# Nanobody swaps against a surface-adhesin protein E-like target

The target is a surface-adhesin protein E-like domain-containing protein from a Betaproteobacteria bacterium.

Target sequence: MKHLMTTILCAFTAHAWAAWDVLTISADKQVVIYAETATLRREGDFVFTWVIYNRSTAAPDGSLSSKALNQYDCNQYQARSWEQSFFDAPMATGNRLPGRGRNVCEASDSLETGTQARCESPWLPVKRGTTGEDLLRALCVF

Starting nanobody, numbered sequentially along the chain: QVQLVESGGGLVQAGGSLRLSCAASGSISNTALLGWYRQAPGKQRELVAAIIFQRLIKYADSVKGRFTLSRDNAKNTVYLQMNSLKPEDTAVYYCNVLLGGDYWGQGTQVTVSS

Predicted complex (target, then binder):
């Protein structure tokens, strides 16, 4: 009977494999977009989730992937990033490229205060008929 | 481009069951959303059930426990098993896929009589 209680420990190890869901692929197929939906949080009309942008060929800065904490506005059809990091290997592995990203922040401070450890990009509209709309619609239904 | 063809709709008495099918012309294994919406006369189209990000299944509150969404990736087909049907379930049911675009089927009528 006590032997079946170890299933909780298996759940912890399964979580360590980070379940990244494929959200969409860019029109030129150069970028595959993944989300860690286990980190998805809803706050009013906003959805927050970690997203990986995984490139097939390196960007001009040498990055093969980036990871961002994205915020989606389900009501106004717009999105922005709070954090973004760039990496020289796929799936946010390898070396983090220092000083990259417009809204790079160090995730060192508590979110409870909410005032200085955060960086955010400007809101960008999500156009209808694009892969961005597919992403927003799927996340907002979540 | 993905084409979607629904089937399995029809007339059924309250308490009965129907199974809807949606055959896709291409792979559904990488969709952001795969599922069913419905639209009753005079009402807006509403989500019934969907597989989101290939693993999370979301149901409308009104159908939870009665409807079951499933899929067969080898046949590129998604199914909606509808049990304990009520007159309120009467609507045109649409298959929907989000895969680099928003794709809809033509709809299949479900009518539940008292």
């Amino acid at each position: 009977m006590k032997h079946l209680m170890t299933t909780i420990l298996c759940a912890f190890t399964a979580h360590a494999w980070a379940a990244w869901d494929v959200l969409t692929i860019s029109a030129d197929k150069q970028v595959v977009i993944y989300a860690e939906t286990a980190t998805l949080r809803r706050e009013g009309d906003f959805v927050f989730t970690w997203v990986i942008y995984n490139r097939s060929t390196a960007a001009p800065d040498g990055s093969l992937s980036s990871k961002a904490l994205n915020q989606y506005d389900c009501n106004q059809y717009q999105a922005r990033s709070w954090e973004q990091s760039f990496f020289d290997a796929p799936m946010a592995t390898g070396n983090r490229l220092p000083g990259r990203g417009r809204n790079v922040c160090e995730a060192s401070d508590s979110l409870e205060t909410g005032t200085q450890a955060r960086c955010e990009s400007p809101w960008l509209p999500v156009k209808r008929g694009t892969t961005g709309e597919d992403l927003l619609r799927a996340l907002c239904v979540f | 481009q993905v084409q979607l063809v629904e089937s399995g709709g029809g007339l059924v008495q309250a308490g009965g069951s129907l199974r809807l099918s949606c055959a896709a012309s291409g792979s559904i294994s990488n969709t952001a959303l795969l599922g069913w919406y419905r639209q009753a006369p005079g009402k807006q189209r509403e989500l019934v059930a969907a597989i989101i990000f290939q693993r999370l299944i979301k149901y409308a509150d009104s159908v939870k426990g009665r409807f079951t969404l499933s899929r067969d990736n080898a046949k590129n087909t998604v199914y909606l098993q509808m049990n304990s049907l009520k007159p309120e379930d009467t609507a045109v049911y649409y298959c929907n896929v989000l895969l680099g675009g928003d794709y809809w089927g033509q709809g299949t009528q479900v009518t539940v009589s008292s």

Every structure and change in binding described here is a computer's prediction rather than a laboratory observation.

1. What does L33H/F53G/L56A do to the starting design, our first template? The nanobody's Leu33, in CDR1, rests against target Val141. In CDR2, Phe53 covers target Leu23, Thr37, Ala138 and Leu139, while Leu56 meets target Phe142. The candidate is predicted to impair binding, so the template stays. It cannot be placed reliably on the target, probably because so much hydrophobic surface is gone, though no single swap can be blamed.

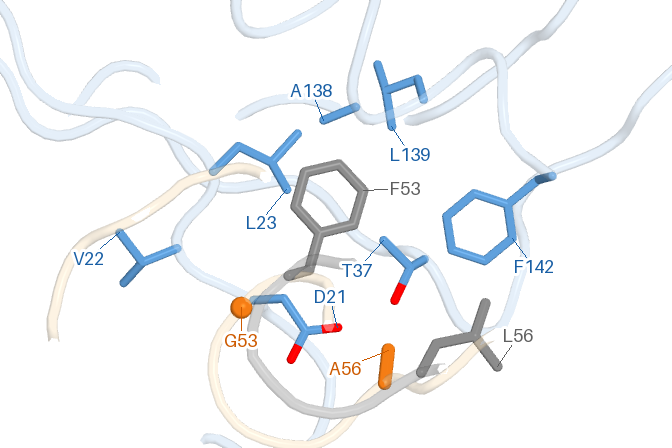
F53G and L56A, with old side chains gray and new ones orange, near target residues in blue, including Leu23, Ala138 and Phe142. Each close-up shows one of several predicted models, with close polar atoms joined by dashes; the text goes by what most predictions agree on, which may be fewer bonds.

2. How does S29F/L56I/D102E fare? Binder Ser29 has no steady partner, Leu56 touches target Phe142, and Asp102 in CDR3 forms a salt bridge with target Arg137. The calculation favors this candidate, which becomes the template. Ile56 now reaches target Thr37 as well as Phe142, Glu102 keeps the salt bridge, and Phe29 makes no lasting contact. Isoleucine's branching or glutamate's longer reach may fit better, but their effects are not separated.

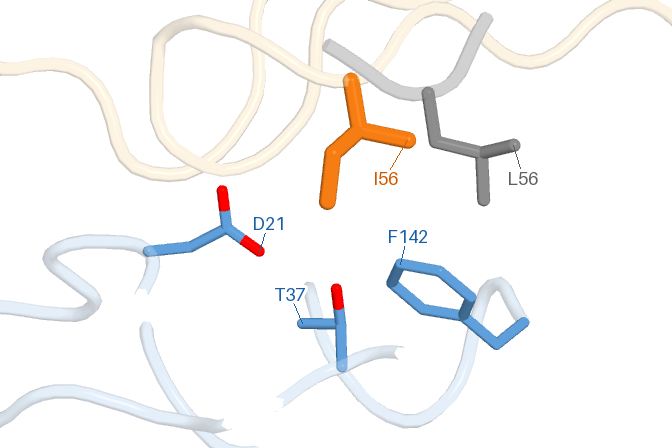
L56I beside target Asp21, Thr37 and Phe142.

3. What happens with G101L? Gly101, in the binder's CDR3, hydrogen-bonds through its backbone to target Asp134. The swap is disfavored by the calculation and is dropped. Leu101 only grazes that aspartate, and the hydrogen bond is gone. Glycine needs little room and allows unusual backbone angles, either of which may help the loop present its backbone to the target.

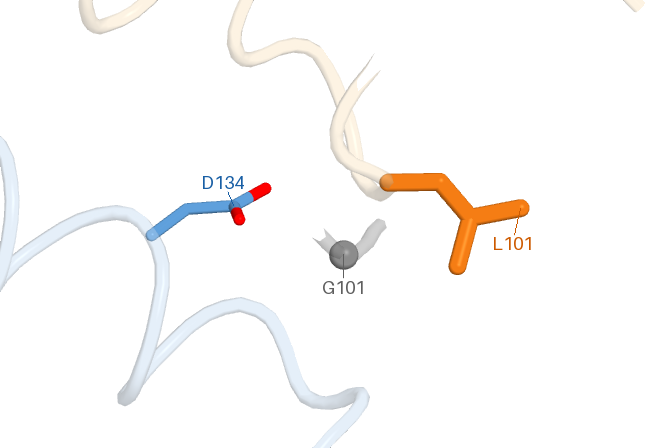
G101L next to target Asp134.

4. What is the effect of L99N/G100D? In CDR3, Leu99 brushes target Asp134, and the backbone of Gly100 hydrogen-bonds to the same residue. Predicted binding is about the same, and the template is unchanged. Asn99 remains a marginal contact, while Asp100 keeps the hydrogen bond despite bringing a negative charge close to the target's aspartate. The backbone seems to matter more than the side chain at position 100.

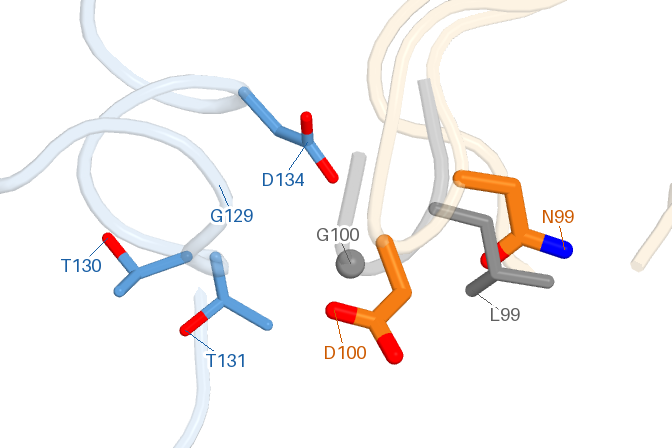
G100D and L99N with target Gly129, Thr130, Thr131 and Asp134.

5. How does the interface respond to G101D? The binder's Gly101 offers a backbone hydrogen bond to target Asp134. This swap is predicted to impair binding severely and is not kept. No dependable bound arrangement emerges. As with leucine, adding a side chain may disturb the loop, and repulsion from the target's aspartate could add to the cost.

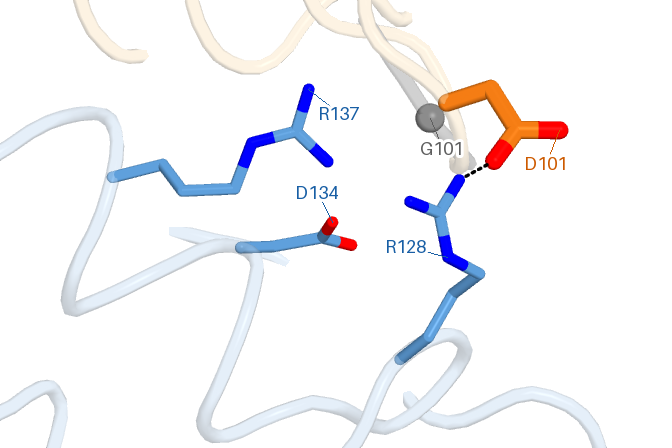
G101D with target Arg128, Asp134 and Arg137.

6. What comes of I52F? Ile52, in CDR2, lies against target Ala138, Val141 and Phe142. The swap is predicted to improve binding greatly, and this candidate becomes the template. Phe52 touches the same residues, so its broad ring probably covers this hydrophobic patch more fully. The gain comes even though binder Leu33 and Lys58 lose contact with target Val141, and binder Ile56 with target Thr37.

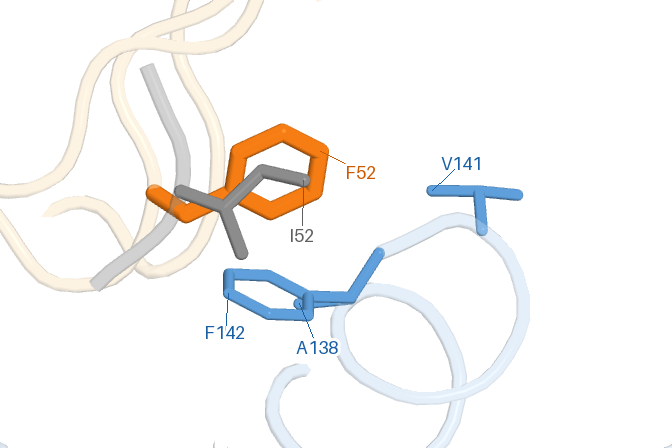
I52F against target Ala138, Val141 and Phe142.

7. Where does F52Q/F53W/L98R lead? Binder Phe52 sits on target Ala138, Val141 and Phe142, and its neighbor Phe53 on target Leu23, Leu135, Ala138, Leu139 and Phe142. Leu98 in CDR3 touches target Asp134, Arg137 and Ala138. The calculation strongly disfavors the candidate, and the template stands. Its placement is uncertain, so the cause is too: a polar glutamine on a greasy patch, an oversized tryptophan and a positive charge near target Arg137 are all plausible.

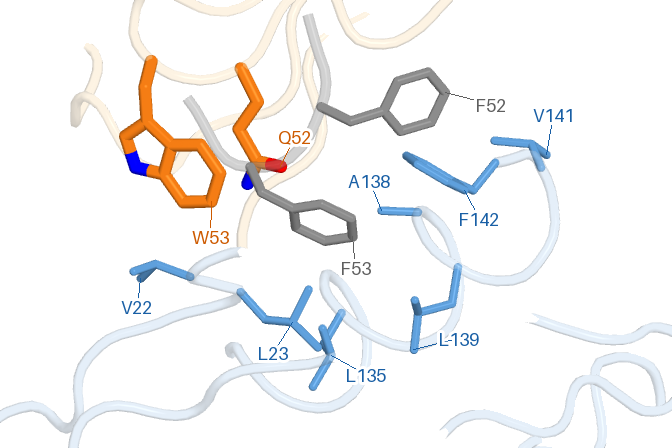
F53W and F52Q, laid onto the template's pose, near target Leu23, Leu135, Ala138, Val141 and Phe142.

8. What does R55S/L99E change? Arg55 in CDR2 forms a salt bridge with target Asp21, and Leu99 in CDR3 skims target Asp134. The pair is predicted to improve binding, and both swaps enter the template. Ser55 has no steady contact, Glu99 stays peripheral, and binder Leu98 no longer leans on target Asp134. These contacts do not explain the gain, although they suggest that this salt bridge is dispensable.

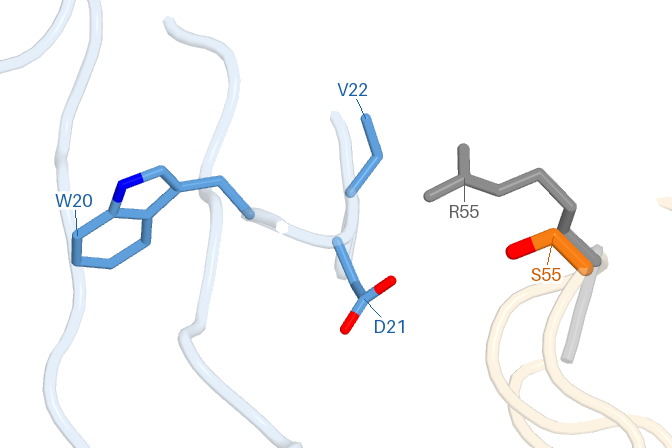
R55S near target Trp20, Asp21 and Val22.

9. How does F52I/F53I/I56L compare with the template? The binder's two phenylalanines cover the hydrophobic surface around target Ala138 and Phe142, while its Ile56 now touches target Asp21, Thr37 and Phe142. Heavily disfavored by the calculation, the candidate is set aside. It has no well-defined position on the target. All the new side chains are still hydrophobic, which suggests that size and shape matter here as well.

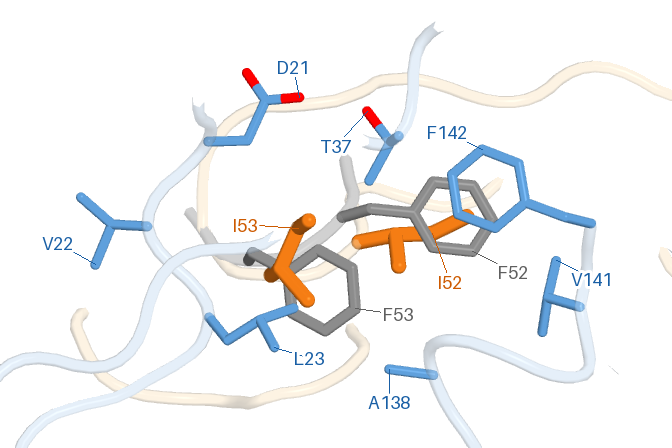
F53I and F52I with target Leu23, Thr37, Ala138, Val141 and Phe142.

10. What follows from A32V/F52K/K58W? Ala32 in CDR1 touches target Asp134. In CDR2, Phe52 covers target Ala138, Val141 and Phe142, and Lys58 meets that same Phe142. The swaps are predicted to impair binding sharply, and none is kept. Val32 retains its contact, Lys52 hydrogen-bonds to the target backbone at Ala138 and Val141, and Trp58 lies against target Val141 and Phe142, bonding to the latter's backbone. Binder Leu47 also reaches target Val141, but binder Phe53 and Ile56 both lose target Phe142. The new bonds probably cannot repay the cost of putting a charge where the ring was.

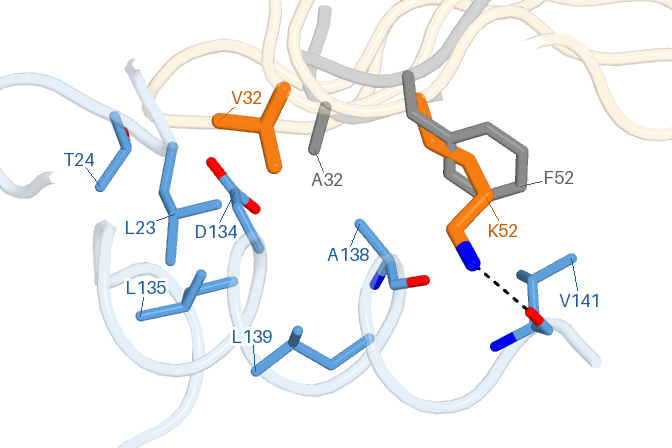
F52K and A32V near target Asp134, Leu135, Ala138 and Val141.

11. What about F52H/K58R/G101D? Binder Phe52 rests on target Ala138, Val141 and Phe142, binder Lys58 shares Phe142, and the backbone of binder Gly101 bonds to target Asp134. The calculation disfavors this combination by a wide margin, leaving the template in place. No trustworthy complex is found. G101D was already very costly alone, so the result says little about histidine or arginine individually.

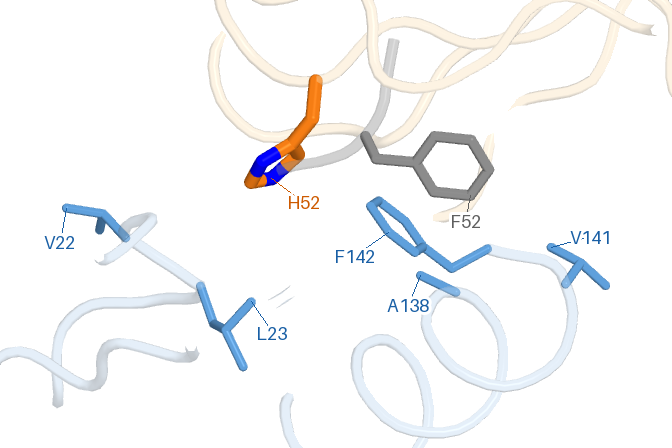
F52H, laid onto the template's pose, with target Val22, Leu23, Ala138, Val141 and Phe142.

12. What difference does F52Y/I56L make? The template's Phe52 contacts target Ala138, Val141 and Phe142, and its Ile56 contacts target Asp21, Thr37 and Phe142. The candidate is predicted to impair binding greatly and is discarded. Both new residues keep those partners, and binder Tyr52 and Lys58 even add hydrogen bonds to the target backbone at Val141 and Phe142, respectively. The contacts leave the loss unexplained. Stripping water from the tyrosine hydroxyl may be costly, but leucine could also contribute.

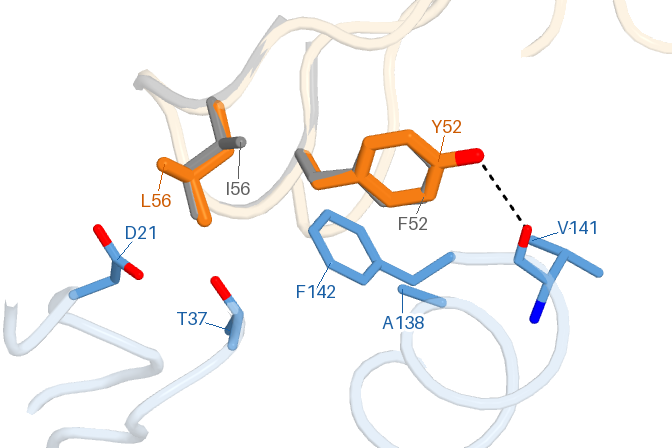
F52Y and I56L with target Asp21, Thr37, Ala138, Val141 and Phe142.

13. How does F52I/E99I turn out? Binder Phe52 lies on target Ala138, Val141 and Phe142, while binder Glu99 only grazes target Asp134. This pair is strongly disfavored by the calculation, so the template holds. Each isoleucine keeps its predecessor's partners, and binder Phe53 and Lys58 pick up target Thr37 and Val141, respectively. The result mirrors candidate 6, making the loss of the ring at position 52 the likely cause.

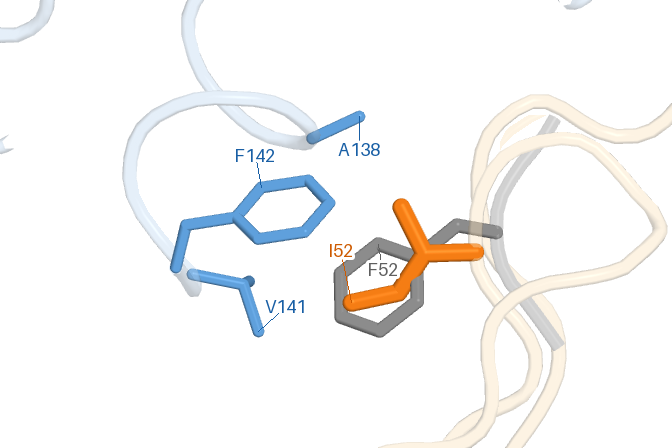
F52I against target Ala138, Val141 and Phe142.

14. What does the calculation make of L33M/F52Q/F53P? Binder Leu33 now only brushes target Ala138 and Val141, whereas Phe52 and Phe53 span the target's hydrophobic surface from Leu23 to Phe142. The swaps are predicted to impair binding badly and are left behind. The nanobody finds no convincing position. Losing both rings is a likely reason, and proline may also distort CDR2.

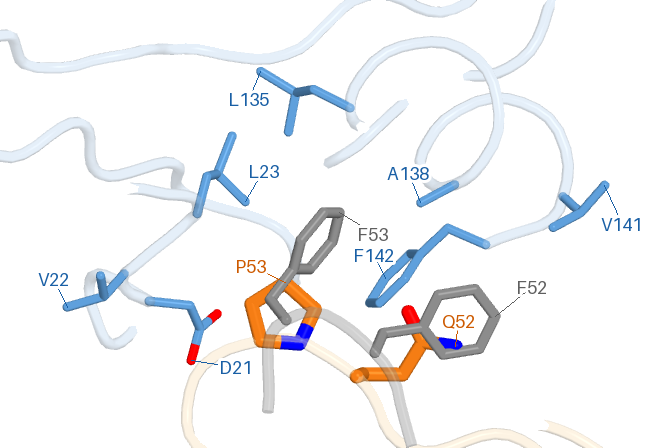
F53P and F52Q, laid onto the template's pose, near target Leu23, Leu135, Ala138, Val141 and Phe142.

15. What results from F53A/E99D/G100S? Binder Phe53 nestles among target Leu23, Leu135, Ala138, Leu139 and Phe142. In CDR3, Glu99 skims target Asp134 and Gly100 bonds to it through the backbone. The calculation strongly disfavors the candidate, and it is not adopted. Its contacts cannot be read reliably. Since positions 99 and 100 have tolerated other swaps, suspicion falls mainly on alanine, which is probably too small to fill the ring's space.

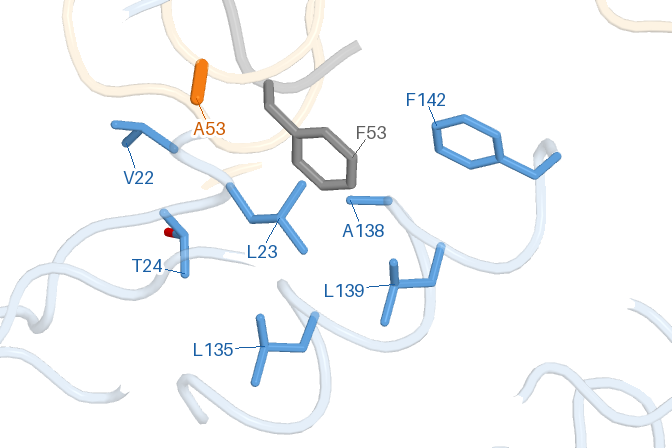
F53A among target Leu23, Leu135, Ala138, Leu139 and Phe142.

16. What does G100R do? The binder's Gly100 makes a backbone hydrogen bond to target Asp134. Predicted binding is essentially unchanged, so the template keeps its glycine. Arg100 preserves the bond but forms no salt bridge. With both aspartate and arginine tolerated here, the side chain probably contributes little to the interface.

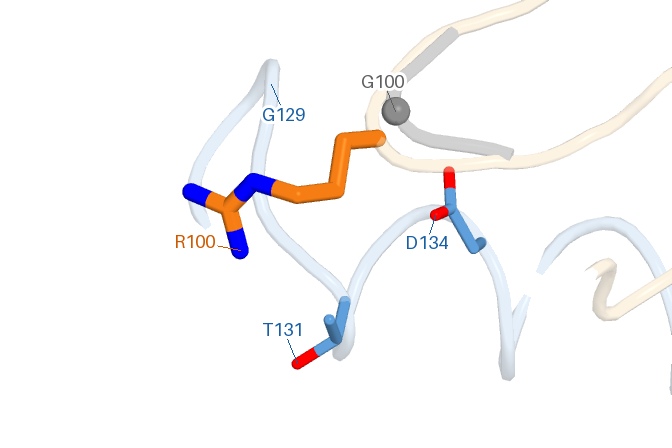
G100R near target Gly129, Thr131 and Asp134.

17. How does E102Y play out? Glu102 in CDR3 pairs its negative charge with target Arg137. The swap is predicted to impair binding, and glutamate stays. Tyr102 lies against the arginine and binder Leu98 regains contact with target Asp134, but the salt bridge is lost. Charge pairing appears to be worth more here than the added packing.

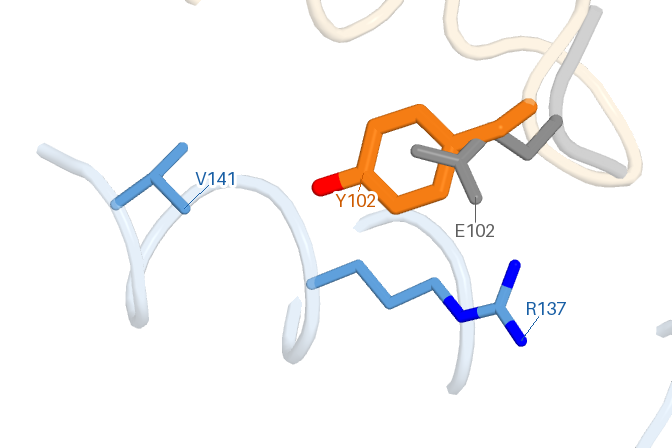
E102Y beside target Arg137 and Val141.

18. What happens with F52M/F53Y? Binder Phe52 touches target Ala138, Val141 and Phe142, and binder Phe53 sits among target Leu23, Leu135, Ala138, Leu139 and Phe142. The calculation heavily disfavors the pair, and the template is retained. The bound geometry is unresolved. Flexible methionine may be a poor substitute for a flat ring, and a hydroxyl may be unwelcome among leucines, but neither swap is tested alone.

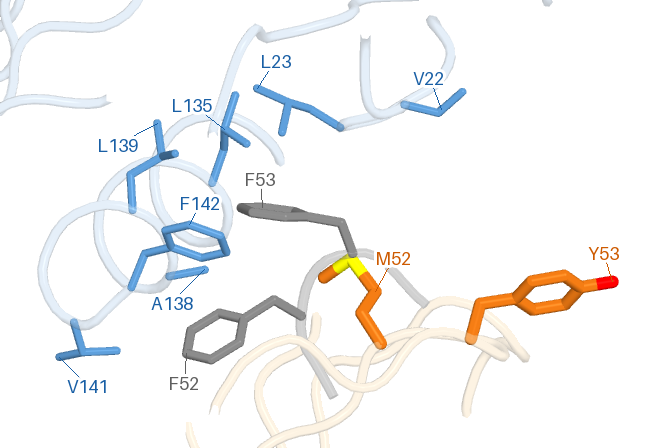
F53Y and F52M, laid onto the template's pose, with target Leu23, Leu135, Ala138, Leu139, Val141 and Phe142.

The best design overall is candidate 8, which carries S29F/I52F/R55S/L56I/L99E/D102E and is predicted to bind far better than the starting nanobody.

Its sequence: QVQLVESGGGLVQAGGSLRLSCAASGSIFNTALLGWYRQAPGKQRELVAAIFFQSIIKYADSVKGRFTLSRDNAKNTVYLQMNSLKPEDTAVYYCNVLEGGEYWGQGTQVTVSS

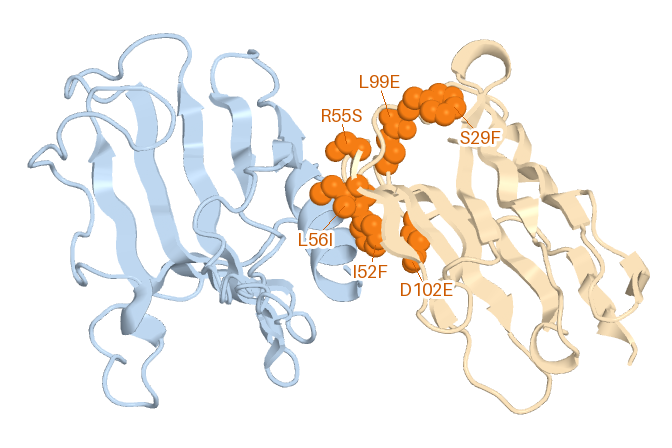
The whole final complex, with the target pale blue, the binder pale orange and side chains that differ from the start as orange spheres.

Against this target, the predictions favor a hydrophobic center built from two CDR2 phenylalanines. Phe52 covers target Ala138, Val141 and Phe142, and has the clearest support because it was introduced alone. Phe53 reaches target Leu23, Leu135 and Leu139 as well as Ala138 and Phe142. Every candidate replacing it is disfavored, although each also carries other swaps. The binder's Ala32, Ile56, Lys58 and Leu98 supply the surrounding packing.

In CDR3, the predictions favor glycine at 101, whose backbone bonds to target Asp134, and an acidic side chain at 102 facing target Arg137. Binder position 100 bonds to the same aspartate but tolerates different side chains, as does position 99, and the salt bridge from position 55 appears unnecessary. The calculation argues against smaller or more polar residues at 52 and 53, a side chain at 101, and removing the charge at 102. Extra hydrogen bonds around the hydrophobic patch are not predicted to make up for losing Phe52.